The target was a DUF1311 domain-containing protein from Enterobacteriaceae.

Target sequence: MKLNIILSTLLLTVSCAGSAASFDCHRATGTDEKTICTDRQLSELDTEMAIKYHWLKGLAGMGVAGEMEDTQRAWLKKRQSCGSDSACLRTRYRQRIQALDKIYDSIPGPVI

Starting nanobody, numbered sequentially along the chain: EVQLVESGGGLVQAGGSLRLSCVASGIPVGSSALAWYRQPPGNERDWVATILLNLTKYADSVKGRFTVSRDNAKNTLYLQMNSLEPEDTATYYCWDYKSKIWGQGTLVTVSS

Co-folded model of the target and the binder:
């Protein structure tokens, strides 16, 4: 296969399958997940949330980390209830990110 | 392999400014939790600042004077130090929370 044919098919608008950091878009089954995977703004919000969740849980003490896991599960149910409503999904993500940012403000300086 | 290389230290008069750099390889600075620490002569390493995405946190002794930032294109972490005081004299290190890797350090000497 010659790369010259590939250049013709690039059409400049090939949208790679959408991505998310907190779940596998190839295995997405919920309407909320499918919507997130196809919406750049929602995909970027999911990435921000996932990175913050991962790192803050590792920086926090065991009690705070456990509470973060519980509230993450509860938040995922709220996100699922949005279905394909992008405005609802954006609101859920921004609220979760704000909650994670407050947790970060409460953590004392890191220990080596 | 993660490597962190600090630079930008030197001798500066009290009230002056310096910008430290930490060039990273093996990790993406833009999505990593990174920190600056400092070790005053004859003392233990003290936490200075942490950055994760848009979230920053500072030790009380440097708030309002120091700013942590990054340049993702150069994979570099920065520490802008303003209104320097003799008590800021230390070897400054960058730190990656995931790999537990330190840089070699850069010496800052603040003369009165």

Nothing was measured in the lab; every structure and every effect described here was a computational prediction.

Tyr97Arg replaced a CDR3 tyrosine that lay against target Leu59 and Pro110. Engineered into the starting nanobody, the swap was predicted to preserve binding. Arginine kept Leu59, traded Pro110 for Trp55 and Ile112, and hydrogen-bonded to the target's Gly58 backbone. Gains and losses apparently balanced, and the starting sequence remained the working design.

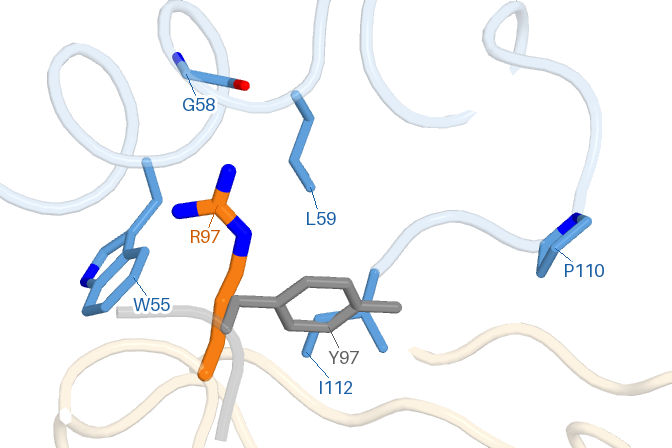
Tyr97Arg near target Trp55, Gly58, Leu59, Pro110 and Ile112, with the old side chain gray, the new one orange and the target's residues blue. In every panel, a dashed line is a polar contact in that particular model; the text follows the consensus of the predictions, so the two can differ.

Leu55Glu changed a CDR2 leucine that rested on target Lys52, Asp101 and Tyr104. The computed verdict was greatly reduced binding. No reliable pose emerged, but a carboxylate would plausibly be a poor substitute for hydrocarbon beside Asp101.

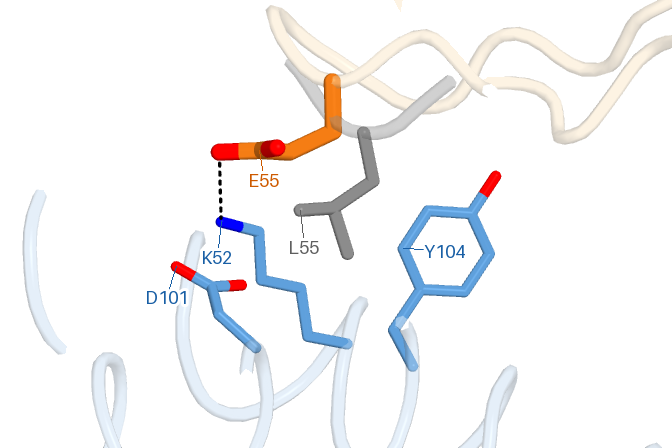
Leu55Glu with target Lys52, Asp101 and Tyr104.

In CDR1, Ser31Tyr replaced a serine whose backbone hydrogen-bonded to target Trp55. The variant was modelled as neither a stronger nor a weaker binder. Tyrosine touched target Ile51, but the backbone bond was gone, suggesting an even trade. Serine stayed.

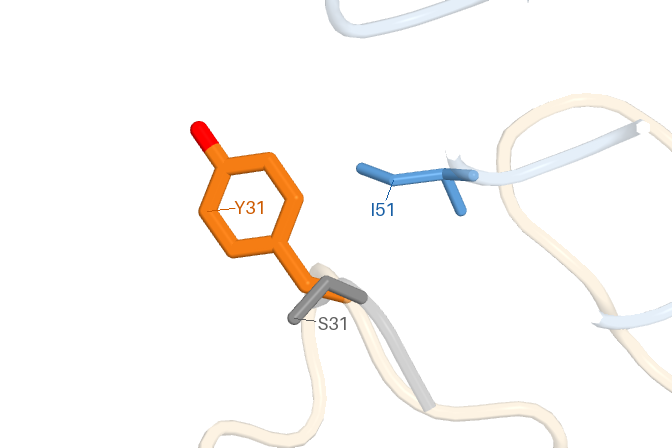
Ser31Tyr beside target Ile51.

Leu55Pro returned to the binder leucine that met target Lys52, Asp101 and Tyr104. Interaction with the target was predicted to be strongly disfavoured, and the complex could not be modelled with confidence. Proline lacks leucine's reach and restricts the backbone, either of which could have upset CDR2.

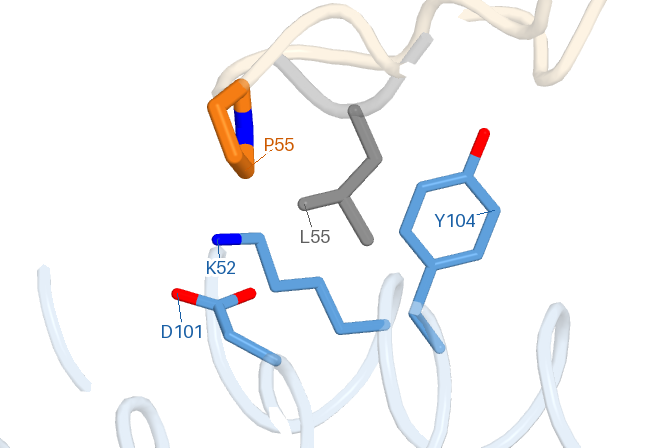
Leu55Pro near target Lys52, Asp101 and Tyr104.

Lys57Ser shortened a CDR2 lysine that lay along target Tyr104, bonded to it through its own main chain, and hydrogen-bonded to the backbones of Tyr104, Asp105 and Ile107. Here the swap sharply lowered predicted binding, leaving no dependable pose. Those target residues mark where a helix gives way to a loop, and serine was probably too short to serve their backbone oxygens.

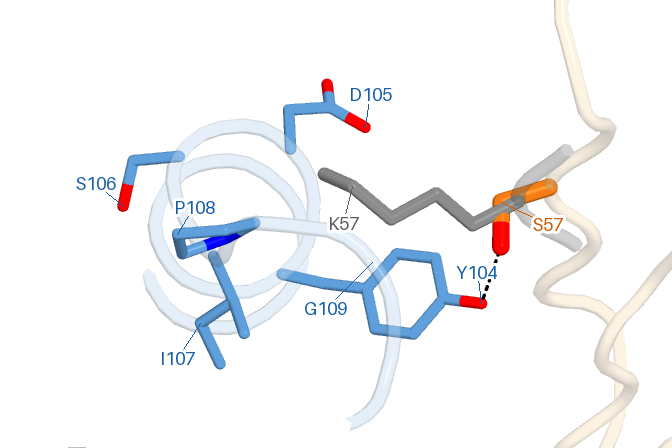
Lys57Ser and the target stretch from Tyr104 to Gly109.

Lys57Glu reversed the charge of the same lysine, the partner of target Tyr104, Asp105 and Ile107. Computed binding was far worse, again without a trustworthy pose. Glutamate is longer than serine, but its carboxylate cannot donate hydrogen bonds to carbonyls. Together, these swaps suggested a need for a long, positively charged donor.

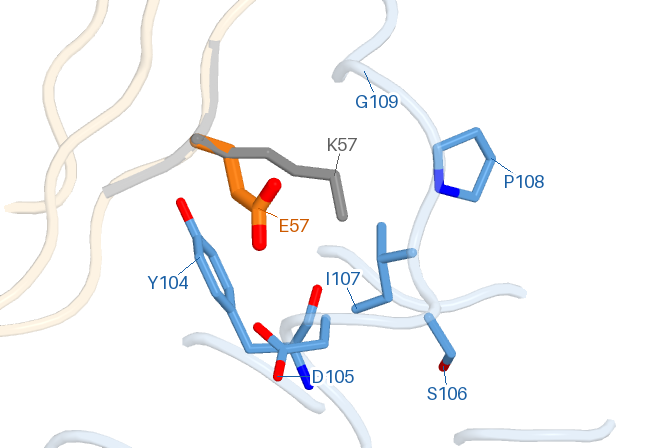
Lys57Glu, laid onto the earlier design's pose, with target Tyr104 to Gly109.

Ala33Leu enlarged a CDR1 alanine that touched target Trp55. Engineered into the working design, it tightened predicted binding. Leucine held on to Trp55 and also reached Leu59, probably covering hydrophobic surface that a methyl group had left open. The swap was carried forward.

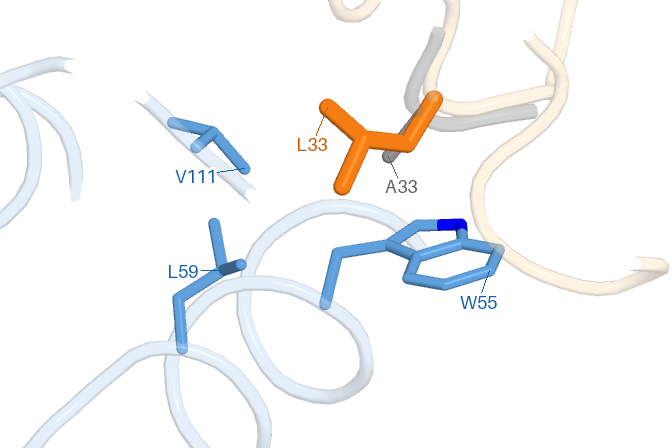
Ala33Leu among target Trp55, Leu59 and Val111.

Leu55Ile substituted an isomer for the binder leucine facing target Lys52, Asp101 and Tyr104. The predicted verdict was a large drop in binding. Isoleucine still met Lys52 and Tyr104 but no longer Asp101. Since size and hydrophobicity hardly changed, the likely cause was shape: isoleucine branches closer to the backbone.

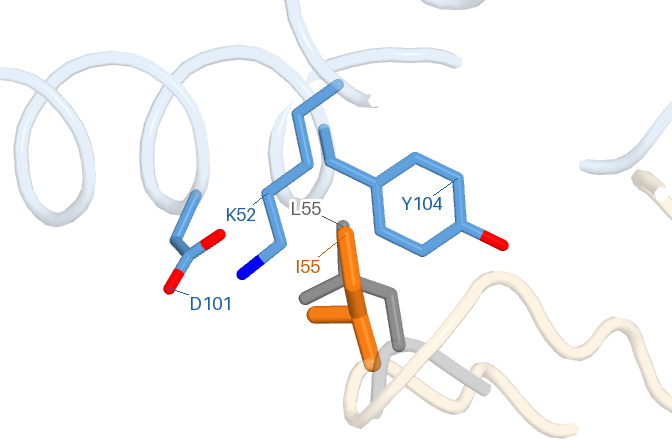
Leu55Ile facing target Lys52, Asp101 and Tyr104.

Tyr97Arg was then built on the working design containing Leu33, where the tyrosine contacted target Trp55, Leu59 and Ile112. This variant was predicted to be the stronger binder and became the working design. Arginine lay against Trp55 and Leu59, while binder Leu33, Thr50 and Lys57 all picked up target Ile112. The flexible side chain may have let the target's C-terminus settle differently. The swap had been neutral alongside Ala33, so its value seemed to depend on Leu33.

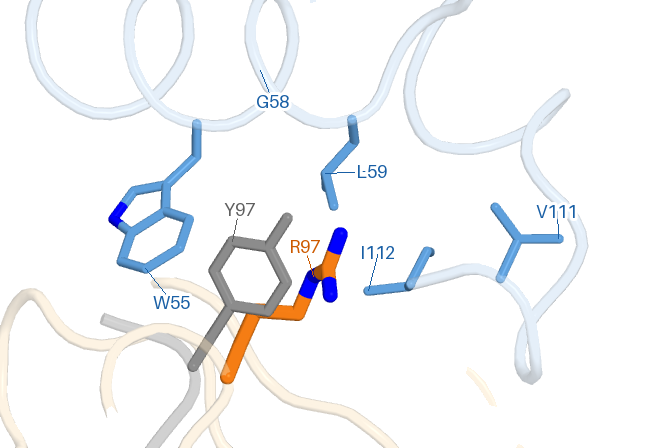
Tyr97Arg with target Trp55, Gly58, Leu59, Val111 and Ile112.

Gly30Tyr added a side chain at a CDR1 position with no consistent target contact. Interaction was predicted to be favoured, and the swap joined the working design. The ring rested on target Ile51. Elsewhere, binder Thr50 gained a hydrogen bond to the Pro110 backbone and Lys57 met Val111, while the Ile112 contacts of Leu33, Thr50 and Lys57 disappeared. Covering Ile51 probably helped, and unlike Ser31Tyr this swap spared the backbone bond to Trp55.

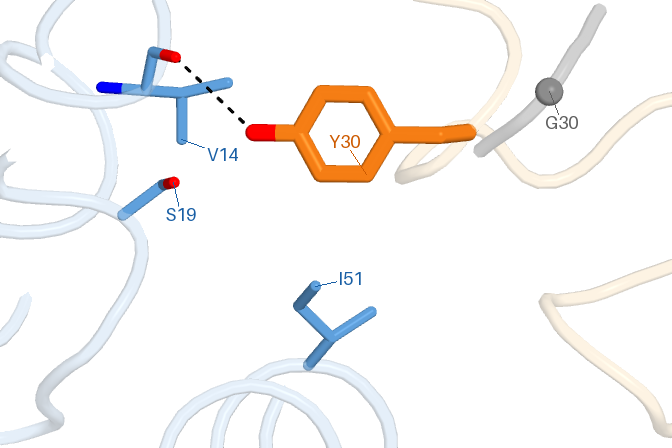
Gly30Tyr near target Val14, Ser19 and Ile51.

Leu33Val trimmed the binder leucine that spanned target Trp55 and Leu59. Here the swap lowered computed binding and was not kept. Valine touched only Trp55, as alanine had, and binder Arg97 moved from Trp55 to Leu59. Position 33 apparently needed enough length to reach both.

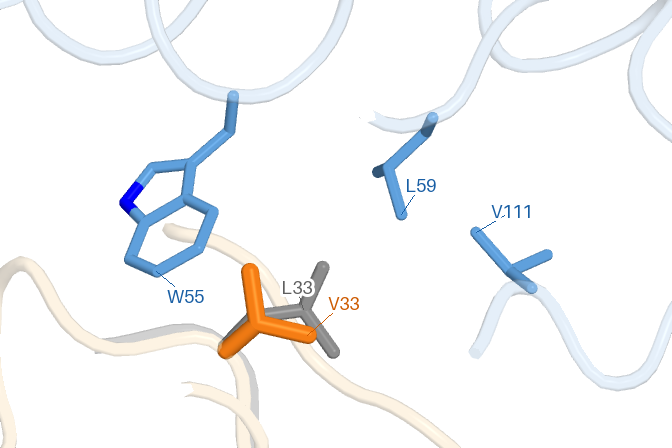
Leu33Val among target Trp55, Leu59 and Val111.

Asn54Arg replaced the CDR2 asparagine that hydrogen-bonded to target Lys52. Predicted binding was much worse. Arginine only grazed target Glu48, and both the Lys52 bond and Thr50's bond to Pro110 were lost. The likely problem was that a residue able to accept a hydrogen bond from lysine had given way to one sharing its charge.

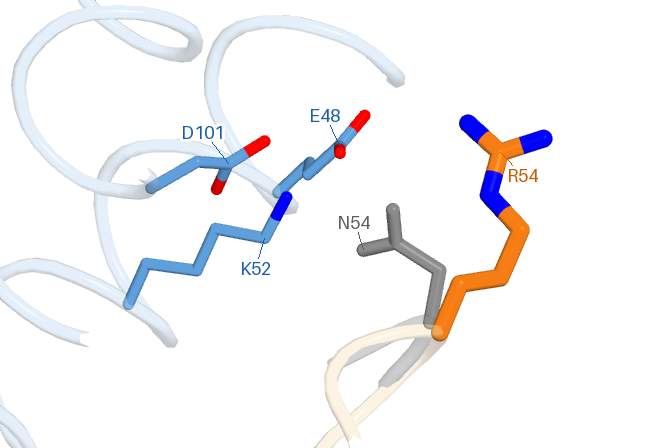
Asn54Arg with target Glu48, Lys52 and Asp101.

Leu55Glu was tried on the updated working design, whose leucine still contacted target Lys52, Asp101 and Tyr104. It was predicted to loosen binding greatly. Glutamate touched Asp101 and Tyr104, with its charge close to both Asp101 and Asp105, and the pose shifted. Binder Tyr37 gained Ile112, but the Asn54 and Thr50 hydrogen bonds and Lys57's contact with Val111 went. Repulsion probably compounded the loss of leucine's fit.

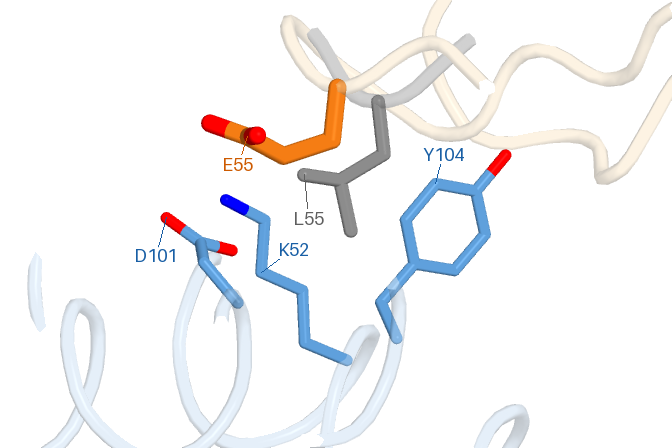
Leu55Glu beside target Lys52, Asp101 and Tyr104.

Leu55Val put a smaller hydrophobic residue at that same site against target Lys52, Asp101 and Tyr104. The modelled verdict was severely reduced binding. Valine missed Lys52, and although binder Arg97 gained Leu59, Thr50 and Lys57 let go of Pro110 and Val111, respectively. Like isoleucine, it seemed unable to span the site.

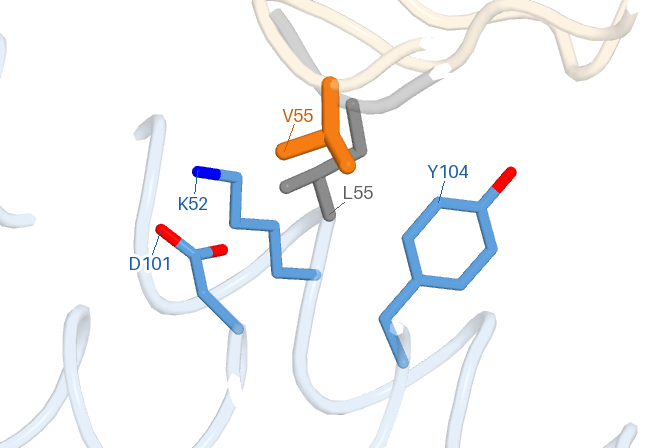
Leu55Val facing target Lys52, Asp101 and Tyr104.

Thr50Trp changed the CDR2 threonine that hydrogen-bonded to the backbone of target Pro110. The variant was expected to be a much weaker binder. Tryptophan leaned on target Leu59 instead, and binder Lys57 lost Val111. Tyr37 reached Ile112, and the Thr56 and Lys57 backbones bonded to Tyr104, without making up the difference. The bulky ring may have crowded the target's C-terminal loop.

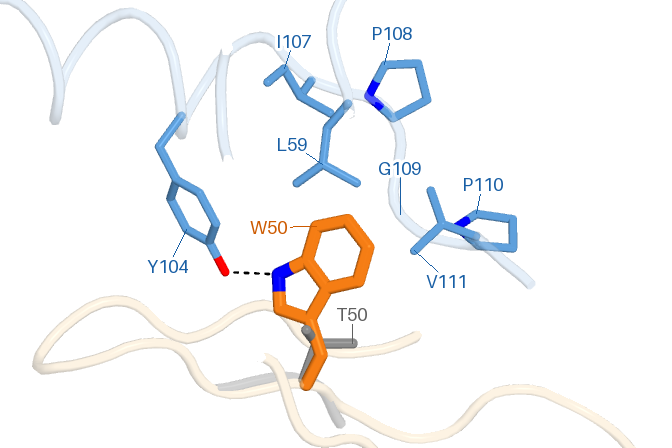
Thr50Trp with target Leu59, Tyr104 and Ile107 to Val111.

Arg97Lys exchanged basic residues in CDR3, where the arginine now lay against target Trp55 and Ile112. Interaction was predicted to be unaffected, and arginine stayed. Lysine made the same contacts, suggesting that a long, flexible, basic side chain sufficed without a guanidinium group.

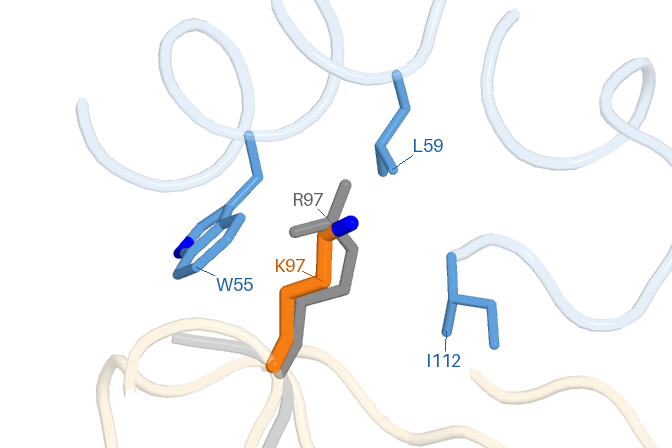
Arg97Lys near target Trp55, Leu59 and Ile112.

Leu52Trp enlarged the CDR2 leucine that sat against target Trp55. Here the swap steeply lowered predicted binding, and no convincing pose was found. There were thus no contacts to explain the result, though an indole may simply have been too large.

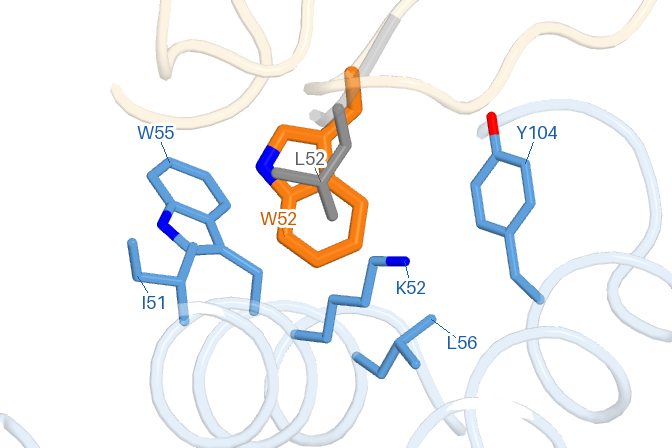
Leu52Trp among target Ile51, Lys52, Trp55, Leu56 and Tyr104.

Leu55Tyr placed an aromatic ring where the binder leucine touched target Lys52, Asp101 and Tyr104. Computed binding was far worse. Tyrosine kept those partners, added target Leu56 and hydrogen-bonded to Asp101, while binder Arg97 gained Leu59 and a bond to the Val111 backbone. However, Thr50 lost its bond to Pro110 and Lys57 lost Val111. The local contacts did not explain so large a drop; the ring may have disturbed how CDR2 was seated.

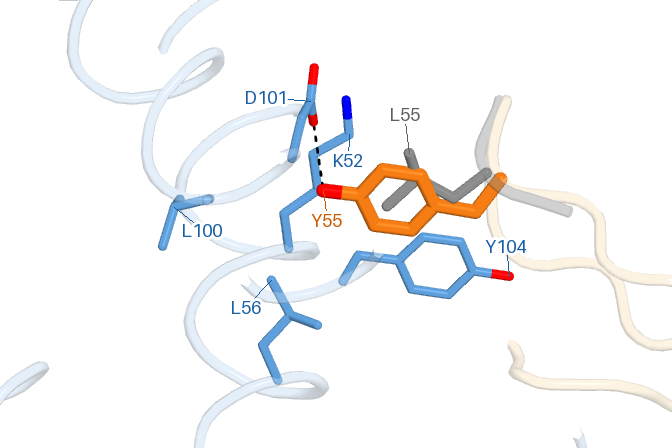
Leu55Tyr with target Lys52, Leu56, Leu100, Asp101 and Tyr104.

The best design overall was Gly30Tyr/Ala33Leu/Tyr97Arg, which had a confidently modelled interface and was predicted to bind far better than the starting nanobody.

Final sequence: EVQLVESGGGLVQAGGSLRLSCVASGIPVYSSLLAWYRQPPGNERDWVATILLNLTKYADSVKGRFTVSRDNAKNTLYLQMNSLEPEDTATYYCWDRKSKIWGQGTLVTVSS

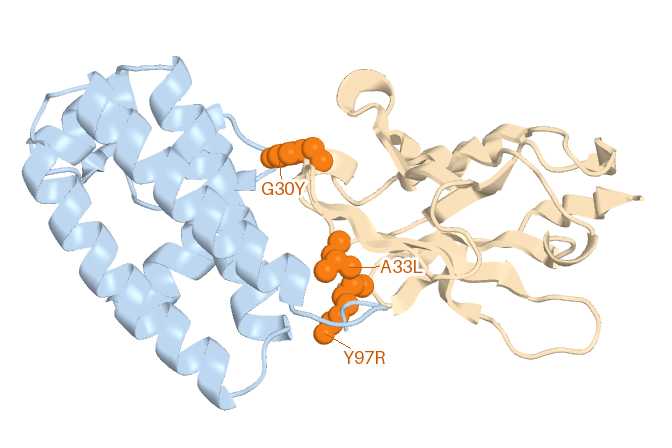
The final complex, with the target pale blue, the binder pale orange and side chains that differ from the start as orange spheres.

The predictions favoured a binder that covered the target's helical patch of Ile51, Trp55 and Leu59. That meant tyrosine at binder position 30, leucine rather than a shorter residue at 33, leucine rather than tryptophan at 52, and Ser31 with its backbone bond to Trp55. With Leu33 present, position 97 did best with a long basic residue, either arginine or lysine. Binder Leu53, against Glu48, Ile51 and Lys52, and framework Trp47, against Gly109 and Pro110, also formed part of the interface but were never varied.

CDR2 was the least tolerant region. The predictions favoured leucine's particular shape at 55, lysine at 57 for the backbone oxygens at the end of the target helix, asparagine at 54 for target Lys52, and a small polar threonine at 50 for the Pro110 backbone. They argued against acidic residues near target Asp101 and Asp105, arginine beside target Lys52, large rings at binder positions 50, 52 or 55, serine at 57, and proline or β-branched residues at 55.